Client: The target is an S-protein homolog from Linum tenue, and the site spans several of its strands and nearby loops, including its N-terminal stretch.

Target sequence: MIIIMARPSDSMAAAVYITNLLSEEILTVHCQSKDDDLGGHAVAVGATYHWDFGTNLRTLFWCKLAIEDKRIFFVAYDDDSREPGFGSWAACDDRLYGMPQDRLPFLKALWT

Starting 77-residue minibinder: QSQFSFANMDPDNFSELQGVILVVGVALLDPDSPKIMKLLRVIRKRLKKSKSKEGRKLLKQITDIIEAYDARQAAAQ

Here is the predicted structure of the unmutated complex.
Amino acid sequence: MIIIMARPSDSMAAAVYITNLLSEEILTVHCQSKDDDLGGHAVAVGATYHWDFGTNLRTLFWCKLAIEDKRIFFVAYDDDSREPGFGSWAACDDRLYGMPQDRLPFLKALWT
Amino acid sequence: QSQFSFANMDPDNFSELQGVILVVGVALLDPDSPKIMKLLRVIRKRLKKSKSKEGRKLLKQITDIIEAYDARQAAAQ
């Protein structure tokens, strides 16, 4: 059965969520934009790191995720993307998933 | 900037409920993961105290997912 999930409705504010769904490891998250460096953050298993920001038509956040000896670099939010207004990401043992608004999660990246 | 843990989340905080939506999405893609179901049970416990429409909707959705998982596990024995 496909269950319809709740969706945010605010069109002029945006947020990114990064959730640690790993089995045992702390996730290190470092995200930044041209104007803001959000710094490094430790995210425990079963926890979510998130921030809100206003959009200005060219807002871009990119992120580095790290566990022990593995990394992922990815674009967490891009105003110009085909999936604007929302960034929600789950770090799992096998890969990083992204979830667009109103759709099921998709593979974003593999750990390297 | 903020963090929250699902184990002690505020079931009526809109931003924290957005985090729950992601876990539900992962559960739909990986519906037989004991780890994800364990997390959904933690979230369900918090959501039972929700007063918002969004929290109550997520509670029902999560309950249905957990019950379907439990039924599949029982049938596989």
């Amino acid at each position: 059965m496909i269950i319809i999930m709740a969706r945010p409705s605010d069109s002029m504010a945006a947020a990114v969520y990064i959730t640690n769904l790993l089995s045992e490891e702390i996730l290190t998250v470092h995200c930044q934009s041209k104007d803001d460096d959000l710094g490094g953050h430790a995210v425990a298993v079963g926890a979510t790191y998130h921030w809100d920001f206003g959009t200005n038509l060219r807002t871009l956040f990119w992120c580095k995720l790290a566990i022990e000896d593995k990394r992922i670099f990815f674009v967490a939010y891009d105003d110009d993307s085909r999936e604007p207004g929302f960034g929600s990401w789950a770090a799992c043992d096998d890969r990083l998933y992204g979830m667009p608004q109103d759709r099921l999660p998709f593979l974003k990246a593999l750990w390297t | 900037q903020s963090q929250f843990s699902f184990a002690n989340m505020d079931p009526d905080n809109f931003s924290e409920l957005q985090g729950v939506i992601l876990v539900v999405g992962v559960a739909l893609l990986d519906p037989d993961s004991p780890k994800i179901m364990k997390l959904l049970r933690v979230i369900r416990k918090r959501l039972k105290k929700s007063k918002s429409k969004e929290g109550r909707k997520l509670l029902k959705q999560i309950t249905d997912i957990i019950e379907a998982y439990d039924a599949r596990q029982a049938a596989a024995q």

How do they fit together?

Consultant: Every structure and binding outcome here comes from computed models of the complex, not from measurement. A short binder strand pairs with the target strand carrying Thr48 and His50. The binder's first helix lies across a largely hydrophobic surface, its second meets the loop around target Leu21, and its third reaches target Ile3. Each variant is made from, and compared with, the best design so far, the incumbent.

Client: Binder Gln18, in the first helix, rests against target Tyr17. Judge the Gln18Glu variant: does binding drop?

Consultant: Yes, predicted binding drops. Glu18 keeps Tyr17 and reaches target Arg7, but binder Gln61 loses its hydrogen bond to target Ile3. Partly burying a charge may cost more than the nearby arginine repays.

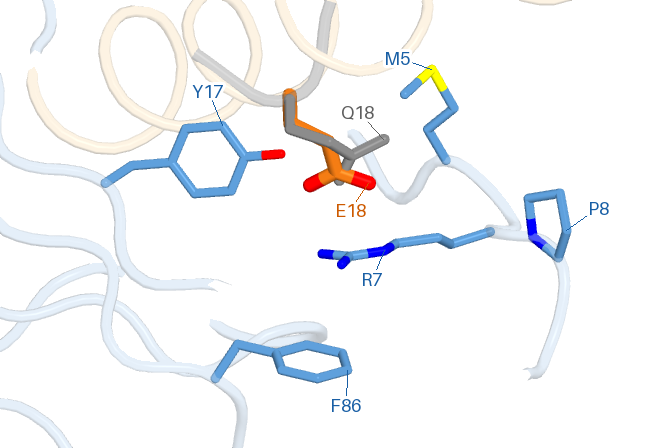
Gln18Glu near target Arg7 and Tyr17, with the old side chain gray, the new one orange and target residues blue. In every panel, a dashed line is a polar contact in that particular model; the text counts only contacts that most of the models share.

Client: Binder Ser2 pairs backbones with target His50; Leu22 contacts target Ser88, Trp89, Ala90 and Met99; Leu29 meets target Tyr97, Leu104 and Pro105. How do Ser2Ala, Leu22Phe and Leu29Ile together change affinity?

Consultant: They probably lower it sharply. No reliable bound arrangement emerges, and this variant alone cannot apportion the blame.

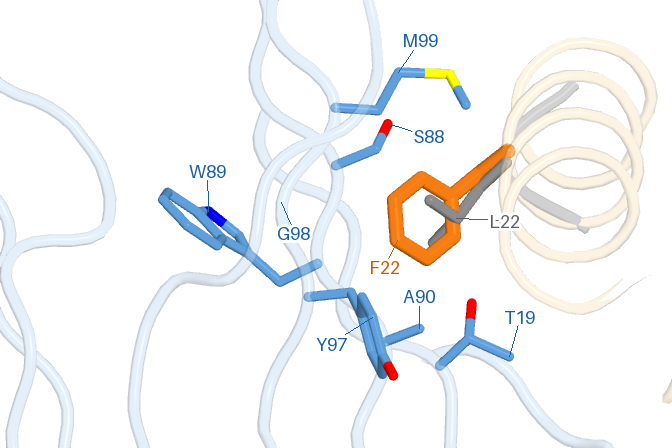
Leu22Phe beside target Trp89, Ala90 and Met99.

Client: Binder Gln61, in the third helix, touches target Ile3 and hydrogen-bonds to its backbone. Can you tell me whether Gln61Val damages the interface?

Consultant: Yes, binding likely suffers badly, and the binder's placement becomes uncertain. Valine is shorter, cannot make that side-chain hydrogen bond and suits helices less well, any of which could matter.

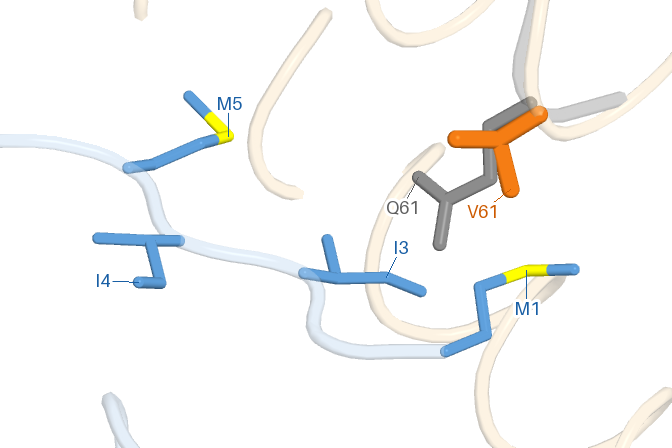
Gln61Val near target Met1 and Ile3.

Client: Back at binder Gln18, against target Tyr17, judge Gln18Leu: does binding drop?

Consultant: Yes, it is predicted to drop steeply, with no convincing complex. Since glutamate also loses, this position seems to prefer a polar but neutral side chain.

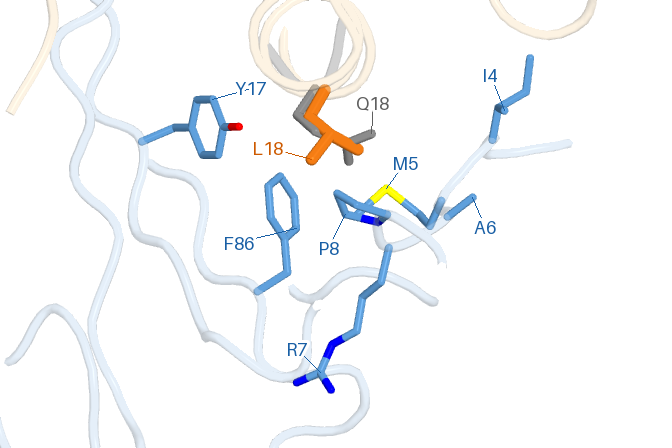
Gln18Leu with target Pro8, Tyr17 and Phe86.

Client: How does Leu22Phe alone change affinity, where the binder's leucine lies against target Trp89, Ala90 and Met99?

Consultant: It probably lowers it greatly. There is no dependable model to inspect, but the ring may be too bulky for the space between helix and sheet. This replacement could also account for the earlier triple's loss.

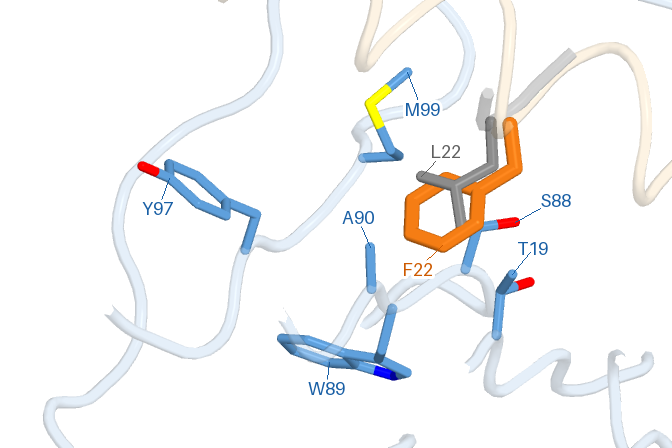
Leu22Phe among target Ser88, Trp89, Ala90 and Met99.

Client: In the binder, Ser2 pairs with target His50, Phe4 pairs with target Thr48 and covers both, and Val24 has no stable target contact. Do Ser2Gly, Phe4Tyr and Val24Ile damage the interface?

Consultant: Yes, binding likely suffers. The strand pairing survives, but binder Phe14 loses target Pro8 and binder Gln61 loses target Ile3. Glycine may loosen the strand, though no replacement is isolated.

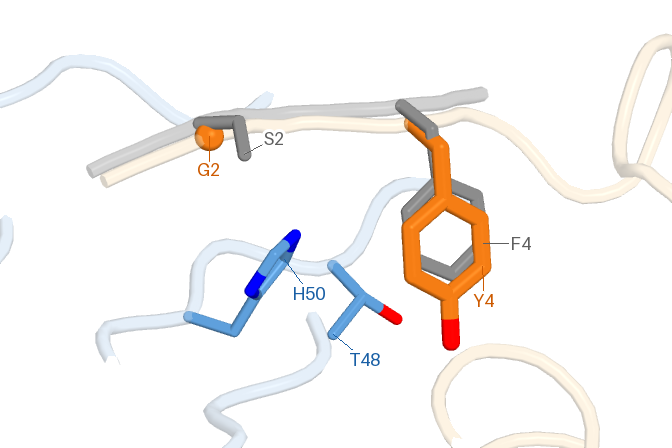
Phe4Tyr and Ser2Gly opposite target Thr48 and His50.

Client: Judge Phe4Asp, which replaces that binder ring over target Thr48 and His50: does binding drop?

Consultant: Yes, predicted binding falls heavily, and no trustworthy arrangement remains. Aspartate removes the aromatic surface and is a poor strand former, so packing and pairing may both suffer.

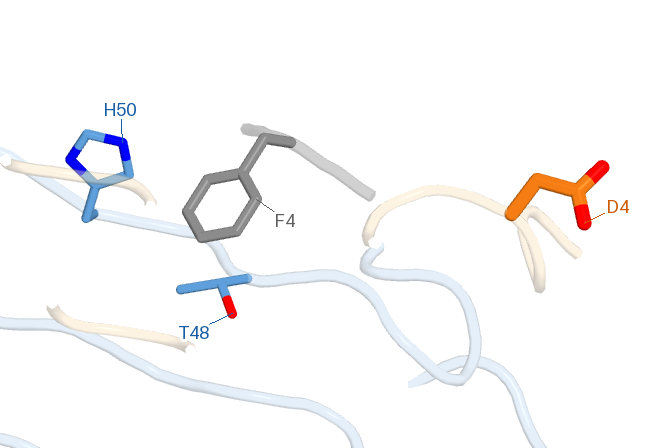
Phe4Asp, overlaid on the incumbent's pose, beside target Thr48 and His50.

Client: Take the same binder strand residues, facing target Thr48 and His50, plus Leu29 by target Tyr97, Leu104 and Pro105. How do Ser2Glu, Phe4Tyr and Leu29His change affinity?

Consultant: They probably lower it a great deal, leaving the complex poorly defined. Polar histidine on a hydrophobic patch is one suspect, but the effects cannot be separated.

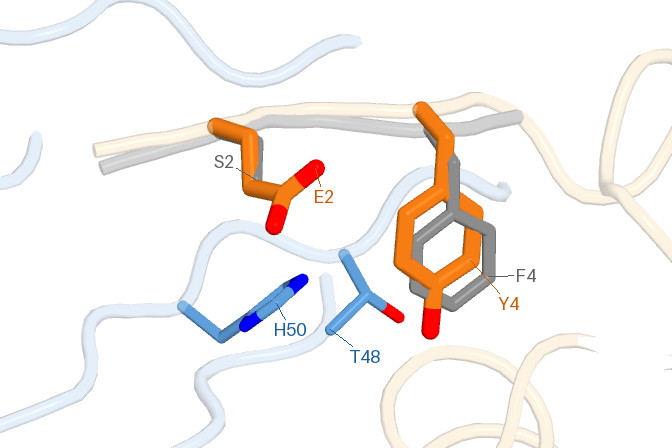
Phe4Tyr and Ser2Glu with target Thr48 and His50.

Client: Binder Phe14 leans on target Pro8, while Ser5 only grazes target Gly46 and Ala47, and Ser15 brushes target Tyr17, His50 and Asp52. Would Ser5Val, Phe14Trp and Ser15Leu damage the interface?

Consultant: Yes, binding likely suffers severely. All three side chains grow, so crowding is possible, but no credible structure shows the cause. The starting design remains the incumbent.

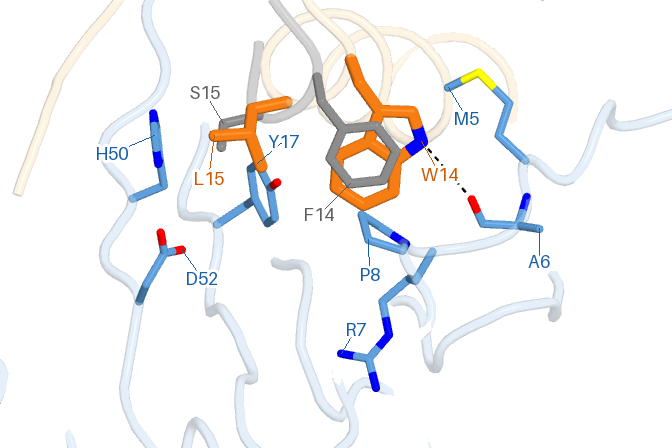
Phe14Trp and Ser15Leu near target Pro8, Tyr17 and His50.

Client: Binder Asp30, in the loop after the first helix, makes no lasting target contact. Judge Asp30Glu: does binding drop?

Consultant: No, predicted binding climbs substantially, and this becomes the incumbent. Glu30 lies against target Tyr97 and hydrogen-bonds to it, and binder Val26 now touches that ring too. The extra methylene probably supplies the reach, apparently outweighing the like charge of nearby target Asp94.

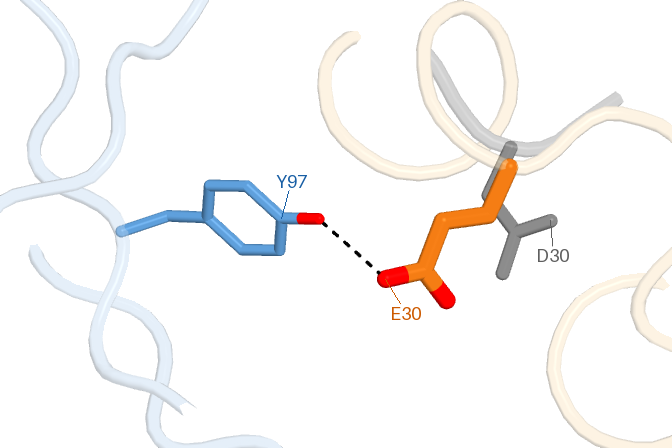
Asp30Glu beside target Tyr97.

Client: Binder Lys35, in the second helix, touches target Ser23, hydrogen-bonds to the backbone of target Leu21 and forms a salt bridge with target Asp93. How does Lys35Thr change affinity?

Consultant: It probably raises it, and Thr35 joins Glu30 in the incumbent. Threonine keeps only the Ser23 contact, while binder Leu39 gains target Gly46. The contacts hardly explain the gain; perhaps lysine's bonds do little to repay desolvating and immobilizing its long side chain.

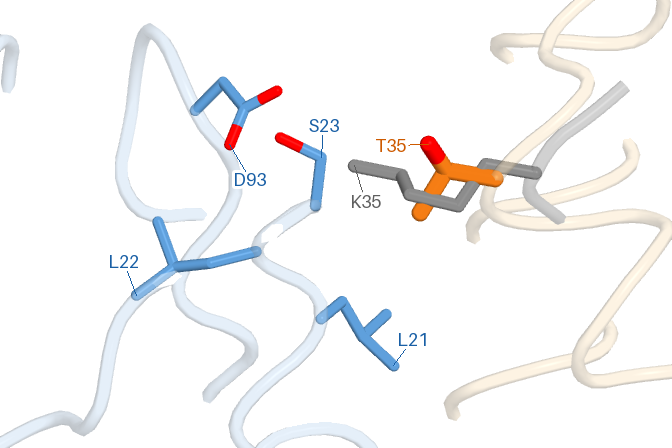
Lys35Thr near target Leu21, Ser23 and Asp93.

Client: Now binder Ser2 hydrogen-bonds to target His50, Leu22 sits on target Trp89, Ala90 and Met99, and Thr35 touches target Ser23. Do Ser2Lys, Leu22Ile and Thr35Lys damage the interface?

Consultant: No, binding likely holds, and the incumbent stays. Lys2 keeps the backbone pairing, Ile22 adds target Ser88, and Lys35 recovers its former bonds. The other replacements may offset the cost of restoring Lys35.

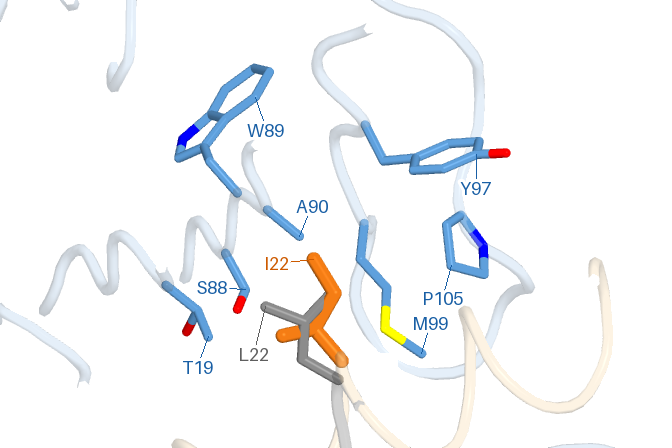
Leu22Ile among target Ser88, Trp89, Ala90 and Met99.

Client: Binder Phe6, just past the strand, contacts target Thr19 and Gly46 and pairs backbones with the latter. Judge Phe6Tyr: does binding drop?

Consultant: Yes, it drops in the prediction, although Tyr6 keeps those contacts, touches target Ala47 and adds hydrogen bonds to target Thr19 and Thr48. Those bonds may not compensate for stripping water from the hydroxyl.

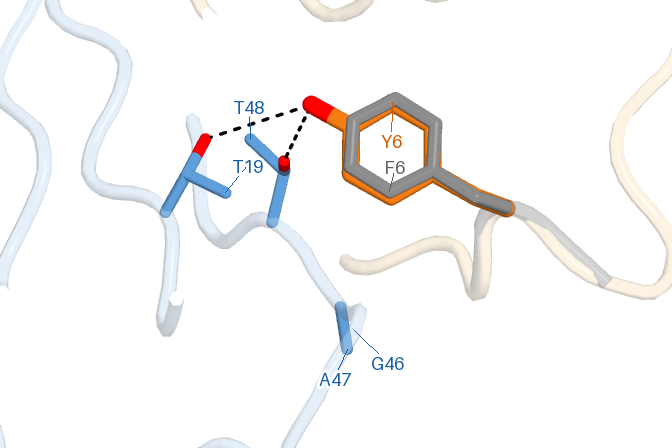
Phe6Tyr with target Thr19, Gly46, Ala47 and Thr48.

Client: Binder Leu22 still meets target Trp89, Ala90 and Met99, Leu29 meets target Tyr97 and Pro105, and Ile36 rests on target Leu21. How do Leu22Ile, Leu29Val and Ile36Gln change affinity?

Consultant: They probably raise it, and all three enter the incumbent. Ile22 adds target Ser88, Val29 adds target Leu104, and Gln36 hydrogen-bonds to the backbone of target Leu21. Binder Val23 also reaches Leu21, and binder Ser15 trades packing on target Tyr17 for a hydrogen bond from its backbone. Compact branched side chains may seat the helix more snugly, but the credit belongs to the set.

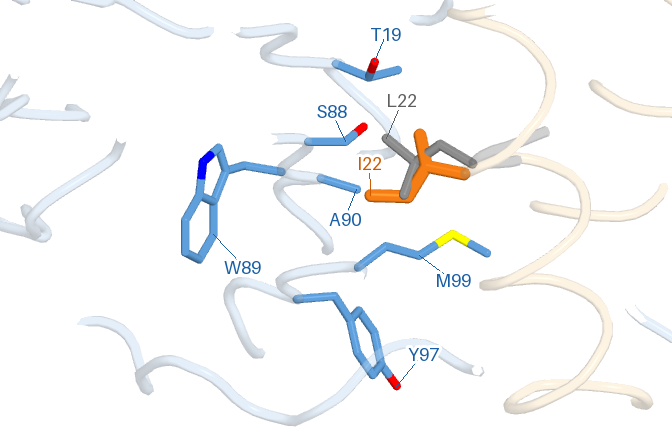
Leu22Ile facing target Ser88, Trp89, Ala90 and Met99.

Client: Binder Gln3 touches target Tyr49 and bonds to the backbone of target Ala42, Phe6 covers target Thr19 and Gly46, and Phe14 now meets target Met5. Would Gln3Ile, Phe6Leu and Phe14Tyr damage the interface?

Consultant: Yes, binding likely suffers. Ile3 loses the Ala42 bond, Leu6 loses Thr19, and Tyr14 has no persistent contact. Any of these losses could contribute.

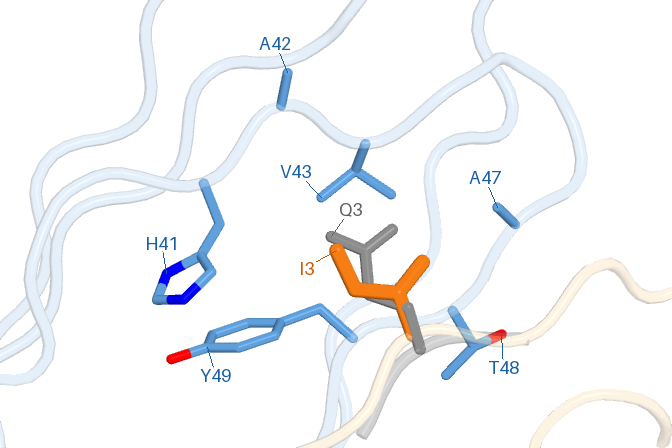
Gln3Ile near target Ala42, Val43 and Tyr49.

Client: Binder Leu17 touches target Met5, Leu58 touches target Ile3 and Met5, and Gln61 bonds to the backbones of target Met1 and Ile3. Judge Leu17Phe, Leu58Lys and Gln61Arg together: does binding drop?

Consultant: Yes, it is expected to drop sharply, with no reliable placement for the binder. Added bulk and positive charge may suit this hydrophobic stretch poorly, though the individual effects are unknown.

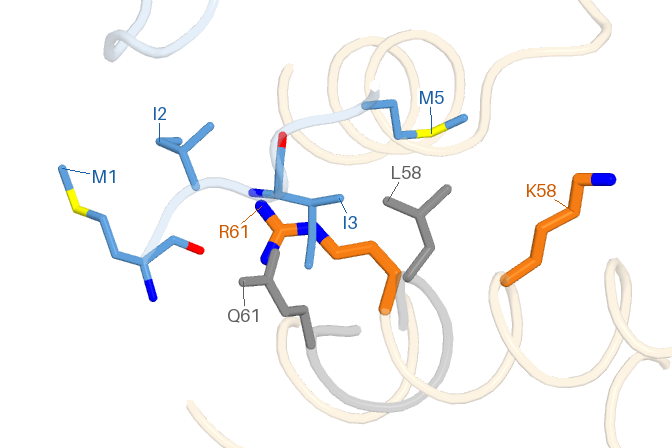
Gln61Arg and Leu58Lys, overlaid on the incumbent's pose, near target Met1, Ile3 and Met5.

Client: Which design comes out best overall?

Consultant: The one carrying Leu22Ile, Leu29Val, Asp30Glu, Lys35Thr and Ile36Gln. Its interface is confidently modelled, and it is predicted to bind far better than the start.

Its sequence: QSQFSFANMDPDNFSELQGVIIVVGVALVEPDSPTQMKLLRVIRKRLKKSKSKEGRKLLKQITDIIEAYDARQAAAQ

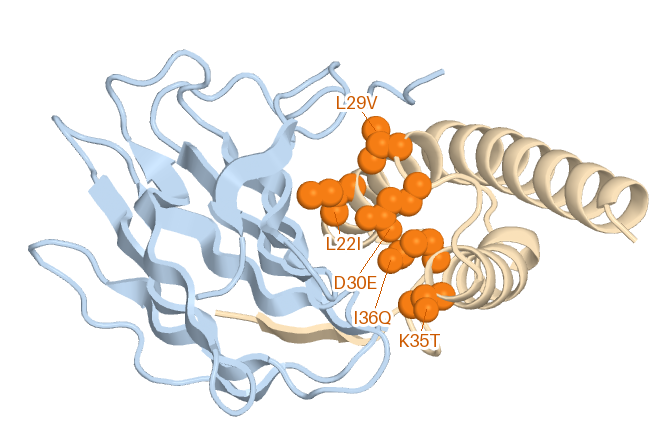
The whole final complex, with the target pale blue, the binder pale orange and side chains that differ from the start as orange spheres.

Client: So what does this target want from a binder?

Consultant: The predictions favor a binder strand paired along target Gly46 to His50, with phenylalanine at binder positions 4 and 6, and Gln1 and Gln3 supplying hydrogen bonds. On the first helix they favor neutral, polar Gln18 against target Tyr17, and modest aliphatic side chains at 22, 26 and 29 over the surface around target Ala90, Tyr97, Met99 and Pro105.

The clearest single predicted gain is binder Glu30, long enough to reach target Tyr97. By the target's Leu21 loop, binder Thr35 is favored, as is Gln36 in combination with Ile22 and Val29. At the target's N-terminus, binder Leu17 and Leu58 provide hydrophobic cover while Gln61 holds the backbone.

The predictions argue against phenylalanine at binder position 22, aspartate at 4, tyrosine at 6, glutamate or leucine at 18, and valine at 61. They also caution against choosing side chains just to add bonds: Tyr6 gains hydrogen bonds and fares worse, while Thr35 gives up a salt bridge and fares better.